The target was an AbiTii domain-containing protein from Flavobacteriales.

Target sequence: MNYLKEIQTLKTELDIPLQKAKTLLEQTAGDIPAAIALYHQENITTIMAETECEYWEAESVYKRFNYNVEKAVKHIFSTSLTISVEDKRDTSERGMGYLVSALDTDLNNVSKRSIFIPIEDFDQYLLEDFKSVFPLYQPQWNKIEPHFNCTTSNVFDPTLCQKIITQLRQRTFTDDKVKIFIQKIIADVEEKLPTCGYIEVYGNI

Starting binder: GITLEDVKGLARAFIQANKKNPNPTVLYVQFRFKLRGLPGVSQEEKKEMARHRRSKEFKAFMKAEVAKVQAE

Structure prediction before any mutation:
């Protein structure tokens, strides 16, 4: 009510319904810059809720797709390459699992494409090998972590990655689908290794 | 193990503690991070909680519980 001029400004600036503009201004006591920031924060949070991604991914994609929530969500669901034992149908949501990316020595993502490994396959076939190198110094936290953490970032330098790959190659698998899965994971990691400082395994649990 | 009712109980307490926030989408994301940071919870327990948190049943529960608390 008391923000009639501000409501018109916000409606024009954000191209939103009157009731949404009013609500944003009531929450921010008529502060137009704060209302705009709140609007974008709520949209980024919506993307996170729908996709189970992290804030930085939601924010990056939101901005790249011109502040459009639907386009950002569609993009996030379309960009991960899933490597799994069984063929997976496309879904409208990312399941539980792990994203594998290449980072440079400053911990910036330099991957052409991250891969996504469903939790069931990672936990059954890969987890023990990745756990085996802990306790491990984690530069992103500047401390030695005692355990692999399924809820966040774990990084592995190229020497550790070669150790893990060697362990995987030495294991015997009788199922052809599992053999192919392991070969694909090894190939993806080996492709990333020449140009990275670390491989990141990020658990979205 | 950890049940859906266990996770609902944690969510009720979280929503009550944050009742000034009327937005169930924001509270859902904040609850996700609350669960990730719980002390003394094993990795397997965190996986069990996440399975329940991500379920359609839990998402419906959380929206309804936020609405209930806002009406009080």
């Amino acid at each position: 009510m008391n923000y009639l001029k501000e409501i018109q400004t916000l409606k024009t600036e954000l191209d939103i319904p009157l009731q949404k503009a009013k609500t944003l201004l009531e929450q921010t006591a008529g502060d137009i810059p704060a209302a705009i920031a709140l609007y974008h924060q709520e949209n980024i949070t919506t993307i996170m809720a729908e996709t189970e991604c992290e804030y930085w991914e939601a924010e990056s994609v939101y901005k790249r797709f011109n502040y459009n929530v639907e386009k950002a969500v569609k993009h996030i669901f379309s960009t991960s390459l899933t490597i799994s034992v069984e063929d997976k149908r496309d879904t409208s949501e990312r399941g539980m699992g792990y994203l594998v990316s290449a980072l440079d020595t400053d911990l910036n993502n330099v991957s052409k494409r991250s891969i996504f490994i469903p939790i069931e396959d990672f936990d059954q076939y890969l987890l023990e090998d990745f756990k085996s190198v802990f306790p491990l110094y984690q530069p992103q936290w500047n401390k030695i972590e005692p355990h692999f953490n399924c809820t966040t970032s774990n990084v592995f330098d190229p020497t550790l990655c070669q150790k893990i790959i060697t362990q995987l190659r030495q294991r015997t698998f009788t199922d052809d689908k599992v053999k192919i899965f392991i070969q694909k994971i090894i190939a993806d990691v080996e492709e990333k290794l020449p140009t990275c400082g670390y491989i990141e395994v990020y658990g979205n649990i | 193990g950890i049940t859906l009712e266990d996770v609902k109980g944690l969510a009720r307490a979280f929503i009550q503690a944050n009742k000034k926030n009327p937005n169930p989408t924001v509270l859902y994301v904040q609850f996700r991070f609350k669960l990730r940071g719980l002390p003394g919870v094993s990795q397997e327990e965190k996986k069990e909680m996440a399975r329940h948190r991500r379920s359609k049943e839990f998402k419906a529960f959380m929206k309804a519980e936020v609405a209930k608390v806002q009406a009080e």

All structures and effects described here came from computational prediction, and real binding may differ.

## Trial 1

Phenylalanine in place of binder Ala50, asparagine in place of Arg53 and lysine in place of Arg54 were predicted to impair binding severely. No reliable complex emerged. Ala50 had rested against target Met96 and Ile205, and both arginines had formed salt bridges with target Glu52, so crowding or weakened polar contacts may have contributed.

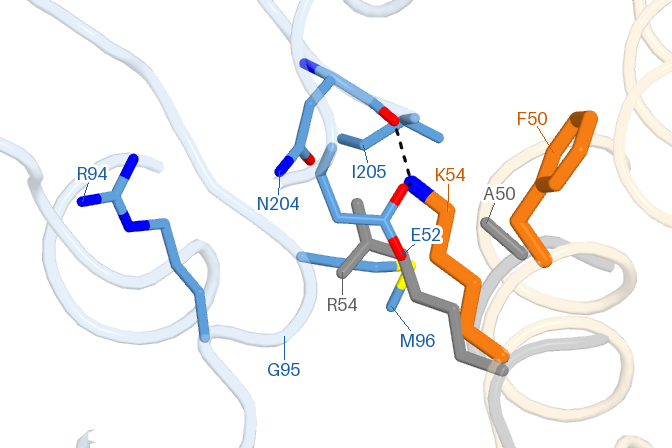
Lys54 and Phe50 near target Glu52, Met96 and Ile205, with old side chains gray, new ones orange and target residues blue. Each close-up shows one of several predicted models, with close polar atoms joined by dashes; the text counts only contacts that most of the models share.

## Trial 2

Tryptophan in place of Tyr28, tyrosine in place of Lys47 and histidine in place of Gln70 were expected to reduce affinity. Trp28 lost tyrosine's hydrogen bond to target Glu52, while Tyr47 exchanged a salt bridge with target Asp123 for a hydrogen bond. Position 70 stayed outside the interface.

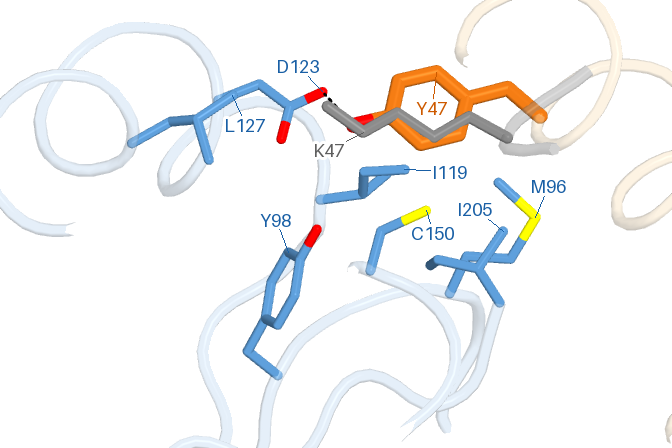
Tyrosine in place of Lys47, near target Ile119, Asp123 and Cys150.

## Trial 3

A large drop in affinity was predicted for serine in place of Thr25, tyrosine in place of Arg32 and valine in place of Arg51. Tyr32 bonded to the target's Asn204 backbone but could not replace arginine's salt bridges with target Glu52 and Glu54. The smaller Ser25 and Val51 only grazed the target.

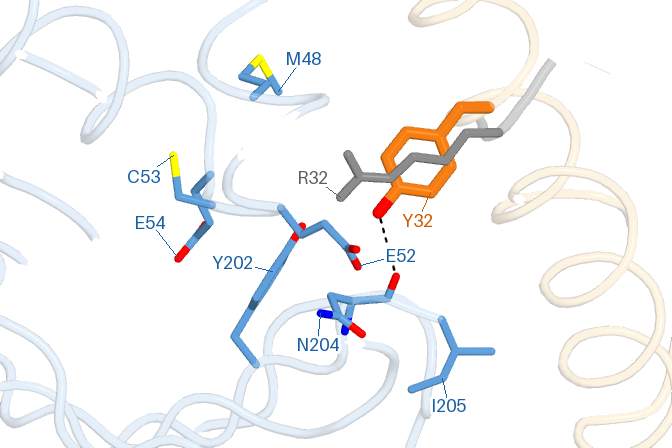
Tyrosine in place of Arg32, near target Glu52, Glu54 and Asn204.

## Trial 4

Alanine in place of Val29, lysine in place of Arg32 and methionine in place of Gln43 were predicted to diminish binding. Ala29 gave up most of valine's contact with target Thr45, Met48 and Ala49. Lys32 kept the salt bridge to target Glu52 but not Glu54, and Met43 lost a hydrogen bond to the target's Cys150 backbone.

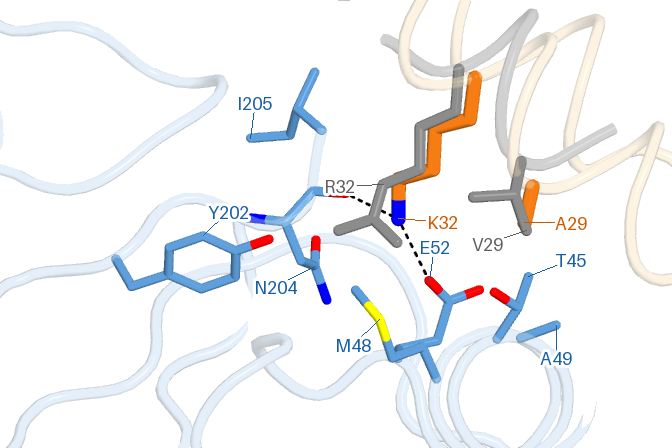
Lys32 and Ala29 near target Thr45, Met48, Ala49 and Glu52.

## Trial 5

With glutamate in place of Gln30 and phenylalanine in place of Lys34, predicted affinity was essentially unchanged. Neither position made lasting contact with the target, before or after. The starting design remained the current lead.

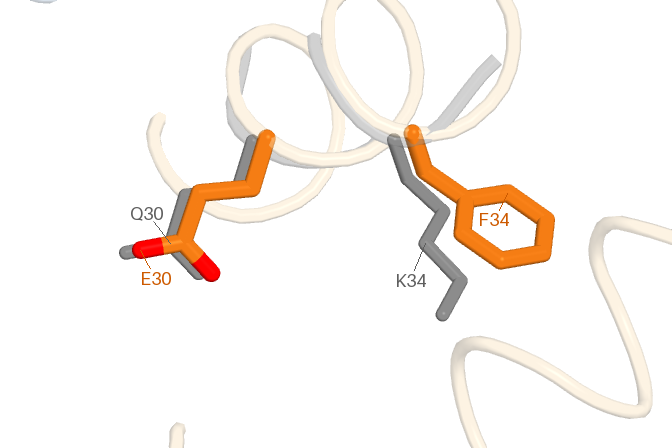
Glu30 and Phe34, with no target residue close enough to be drawn.

## Trial 6

Alanine in place of Val26, aspartate in place of Arg32 and valine in place of Arg54 were expected to reduce affinity sharply. The complex could not be modelled with confidence. Two partners of target Glu52 were gone, and Asp32 may have been repelled by this acidic patch.

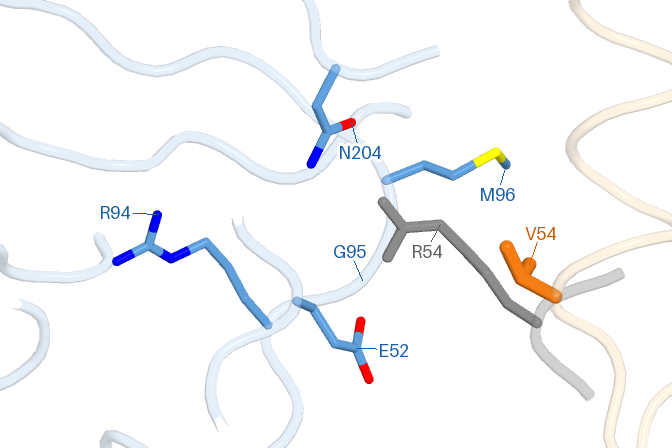
Valine in place of Arg54, near target Glu52, Met96 and Asn204.

## Trial 7

Tyrosine in place of Phe33, with asparagine in place of Arg54, was predicted to impair binding greatly. Tyr33 added a hydrogen bond to target Glu54. The short Asn54, however, lost the salt bridge to target Glu52 and the bonds to target Arg94 and Asn204, suggesting that reach mattered here.

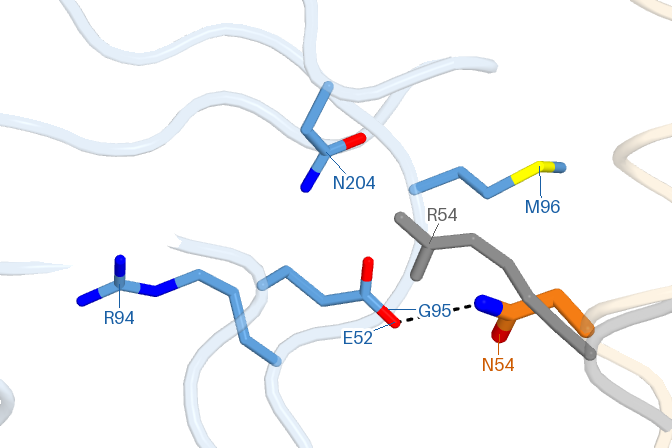
Asparagine in place of Arg54, near target Glu52, Arg94 and Asn204.

## Trial 8

Asparagine in place of Thr25, histidine in place of Arg36 and serine in place of Lys47 were expected to enhance affinity. Asn25 hydrogen-bonded to target Thr46 and reached Ala49. His36 lost arginine's salt bridge with target Glu54 but bonded to the backbone of Ile205. These gains may have outweighed Ser47's loss of the salt bridge to target Asp123. This variant became the current lead.

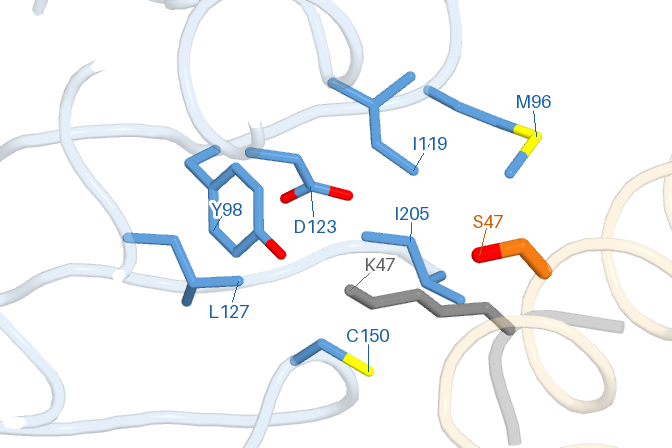
Serine in place of Lys47, near target Ile119, Asp123 and Ile205.

## Trial 9

Binding was predicted to diminish with methionine in place of Val26, glycine in place of Lys46 and glutamine in place of Arg51. Met26 and Gln51 kept their positions' contacts with target Thr45 and Met96, respectively. Gly46 lost only light contacts but may have loosened its helix, and binder His36 shifted its hydrogen bond from target Ile205 to Asn149.

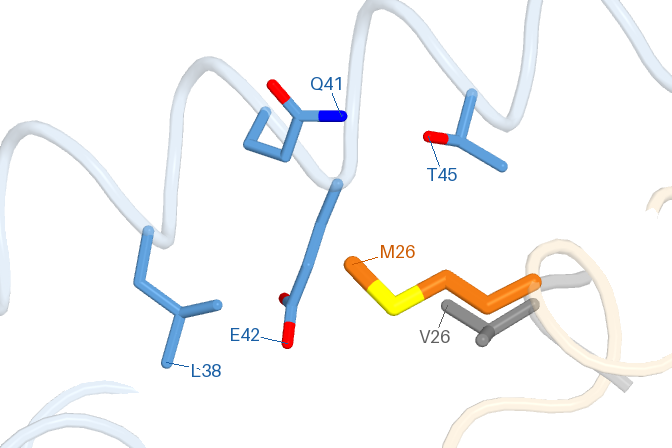
Methionine in place of Val26, near target Glu42 and Thr45.

## Trial 10

Glutamate in place of Val26, asparagine in place of Ala50 and asparagine in place of Arg53 were expected to reduce affinity heavily. No dependable binding arrangement was found. Asn50 may have been too large for the space beside target Met96 and Ile205, and binder Arg53 no longer offered a charge to target Glu52.

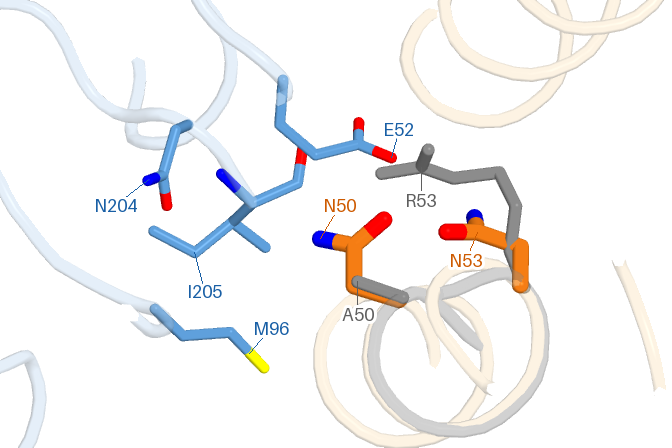
Asn50 and Asn53, overlaid on the earlier design's pose, near target Glu52, Met96 and Ile205.

## Trial 11

Lysine in place of Ser47 and tyrosine in place of Arg54 were predicted to boost binding. Lys47 restored the salt bridge to target Asp123 and lay along Ile119, Cys150 and Ile205. Tyr54 settled against target Glu52, Gly95 and Met96, keeping arginine's hydrogen bonds to Asn204 and adding one to Glu52. Either mutation could have contributed, and both joined the current lead.

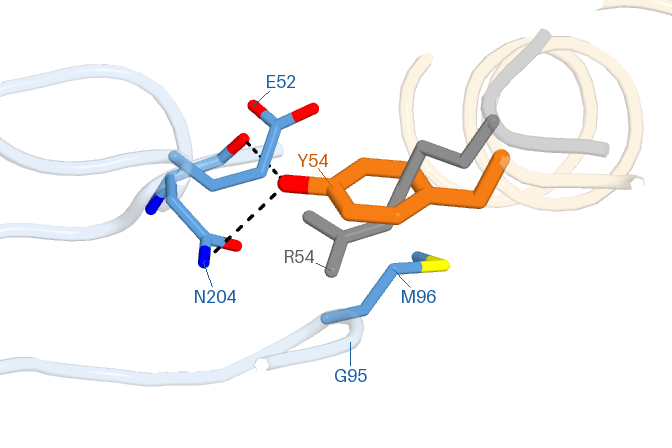
Tyrosine in place of Arg54, near target Glu52, Gly95, Met96 and Asn204.

## Trial 12

Isoleucine in place of Arg32 and methionine in place of Tyr54 were predicted to impair binding severely. In the current lead, Arg32 hydrogen-bonded to target Tyr202 and the backbones of Thr151, Gly203 and Ile205, which the nonpolar Ile32 could not do. Met54 occupied tyrosine's site without its hydrogen bonds.

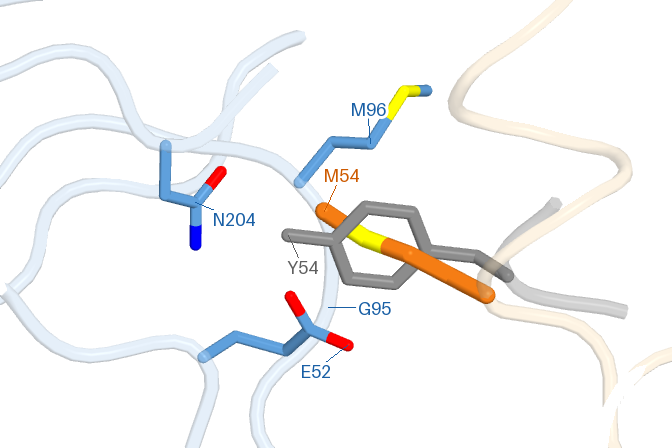
Methionine in place of Tyr54, near target Glu52, Met96 and Asn204.

## Trial 13

Lower affinity was expected from histidine in place of Asn21, tyrosine in place of His36 and phenylalanine in place of Tyr54. His21 remained peripheral. Tyr36 lost the bond to the target's Ile205 backbone, and Phe54, lacking a hydroxyl, lost those to target Glu52 and Asn204. Both stayed in contact, suggesting that aromatic bulk alone was insufficient.

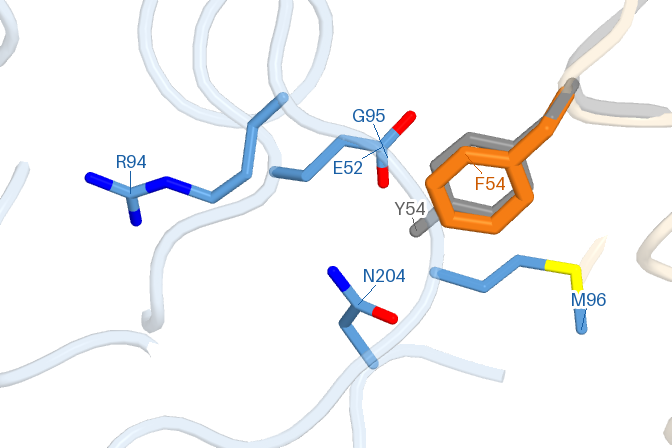
Phenylalanine in place of Tyr54, near target Glu52, Met96 and Asn204.

## Trial 14

Leucine in place of Lys47 and asparagine in place of Tyr54 were predicted to diminish binding greatly. Leu47 lost the salt bridge to target Asp123 and merely brushed Ile205. Asn54 still bonded to target Glu52 but again fell short of Asn204.

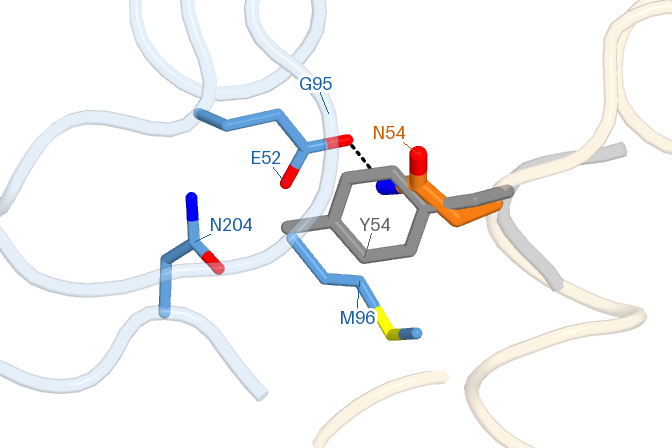
Asparagine in place of Tyr54, near target Glu52, Gly95 and Asn204.

## Trial 15

With tyrosine in place of Arg32 and arginine in place of Lys46, affinity was expected to fall steeply. Arg46 preserved contact with target Thr151. Tyr32 bonded to target Tyr202 but lost arginine's backbone bonds, and binder Tyr28 and Tyr54 both lost their bonds to target Glu52. Position 32 was thus the likelier cause.

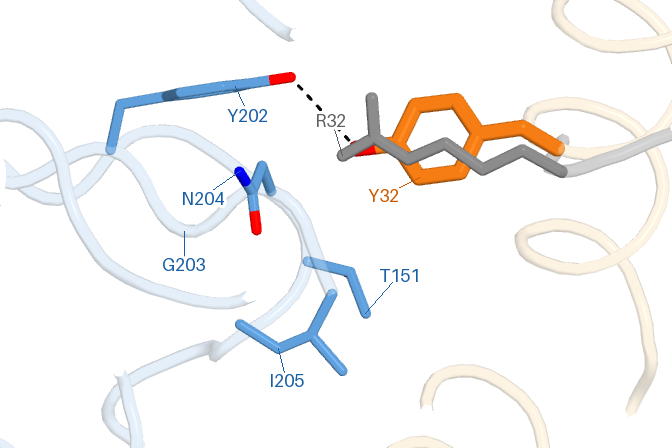
Tyrosine in place of Arg32, near target Thr151, Tyr202, Gly203 and Ile205.

## Trial 16

Leucine in place of Ala50, glutamate in place of Arg53 and histidine in place of Tyr54 were predicted to impair binding drastically. The model gave no trustworthy complex. Leu50 may have crowded target Met96 and Ile205, while Glu53 would have brought like charge near target Glu52.

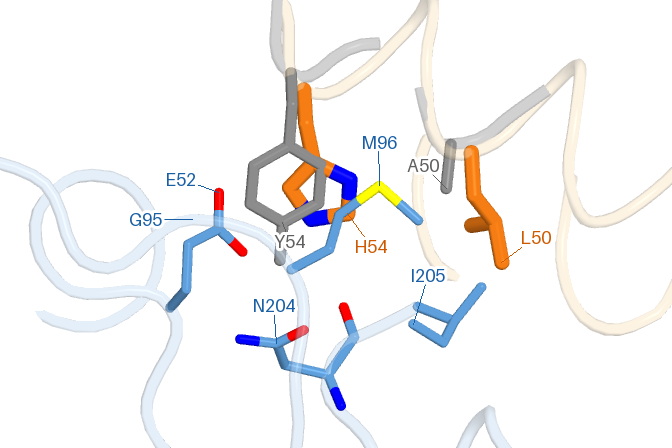
His54 and Leu50, overlaid on the earlier design's pose, near target Glu52, Met96 and Ile205.

## Trial 17

Asparagine in place of Arg32 and methionine in place of Arg53 were expected to reduce affinity greatly. The binder's placement became uncertain. Arg53 had made only light contact, so the more plausible cause was that Asn32 could not span arginine's hydrogen-bond network.

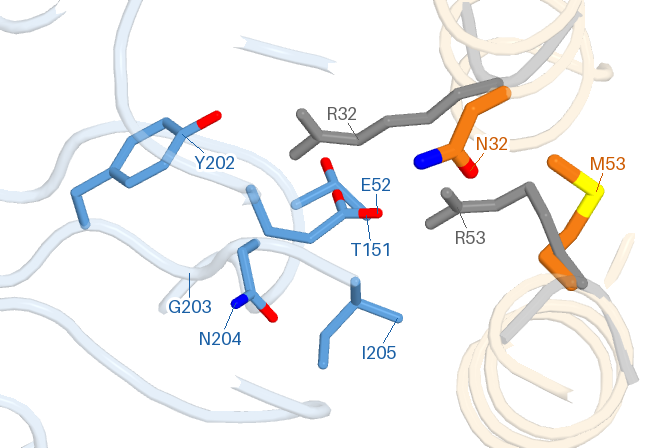
Asn32 and Met53, overlaid on the earlier design's pose, near target Glu52, Thr151 and Tyr202.

## Design preferences

The best design came from trial 11 and differed from the start by Asn25, His36 and Tyr54. It was predicted to bind far better than the start, with a confidently modelled interface.

Final binder: GITLEDVKGLARAFIQANKKNPNPNVLYVQFRFKLHGLPGVSQEEKKEMARHRYSKEFKAFMKAEVAKVQAE

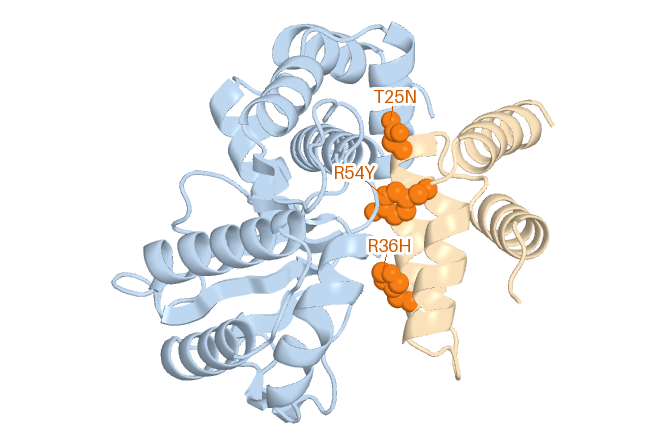
The final complex, with the target pale blue, the binder pale orange and side chains that differ from the start as orange spheres.

Because mutations were always combined, individual preferences remain inferences. On the binder's second helix, the predictions favored Arg32, whose long side chain can donate hydrogen bonds to several target backbone groups, with His36 bonding to target Ile205. Asn25, Val26, Tyr28 and Val29 covered the target helix around Thr45 and Ala49, with Tyr28 also bonding to target Glu52.

On the third helix, the predictions favored Tyr54, which combined a ring against target Met96 with hydrogen bonds to Glu52 and Asn204. They also favored a small Ala50 beside target Met96 and Ile205, and Gln43 bonding to the target's Cys150 backbone. Lys47 complemented target Asp123, although one improved design lacked it.

The predictions argued against replacing binder Arg32 or Arg53, enlarging Ala50, placing short or nonpolar side chains at position 54, and bringing acidic residues near target Glu52.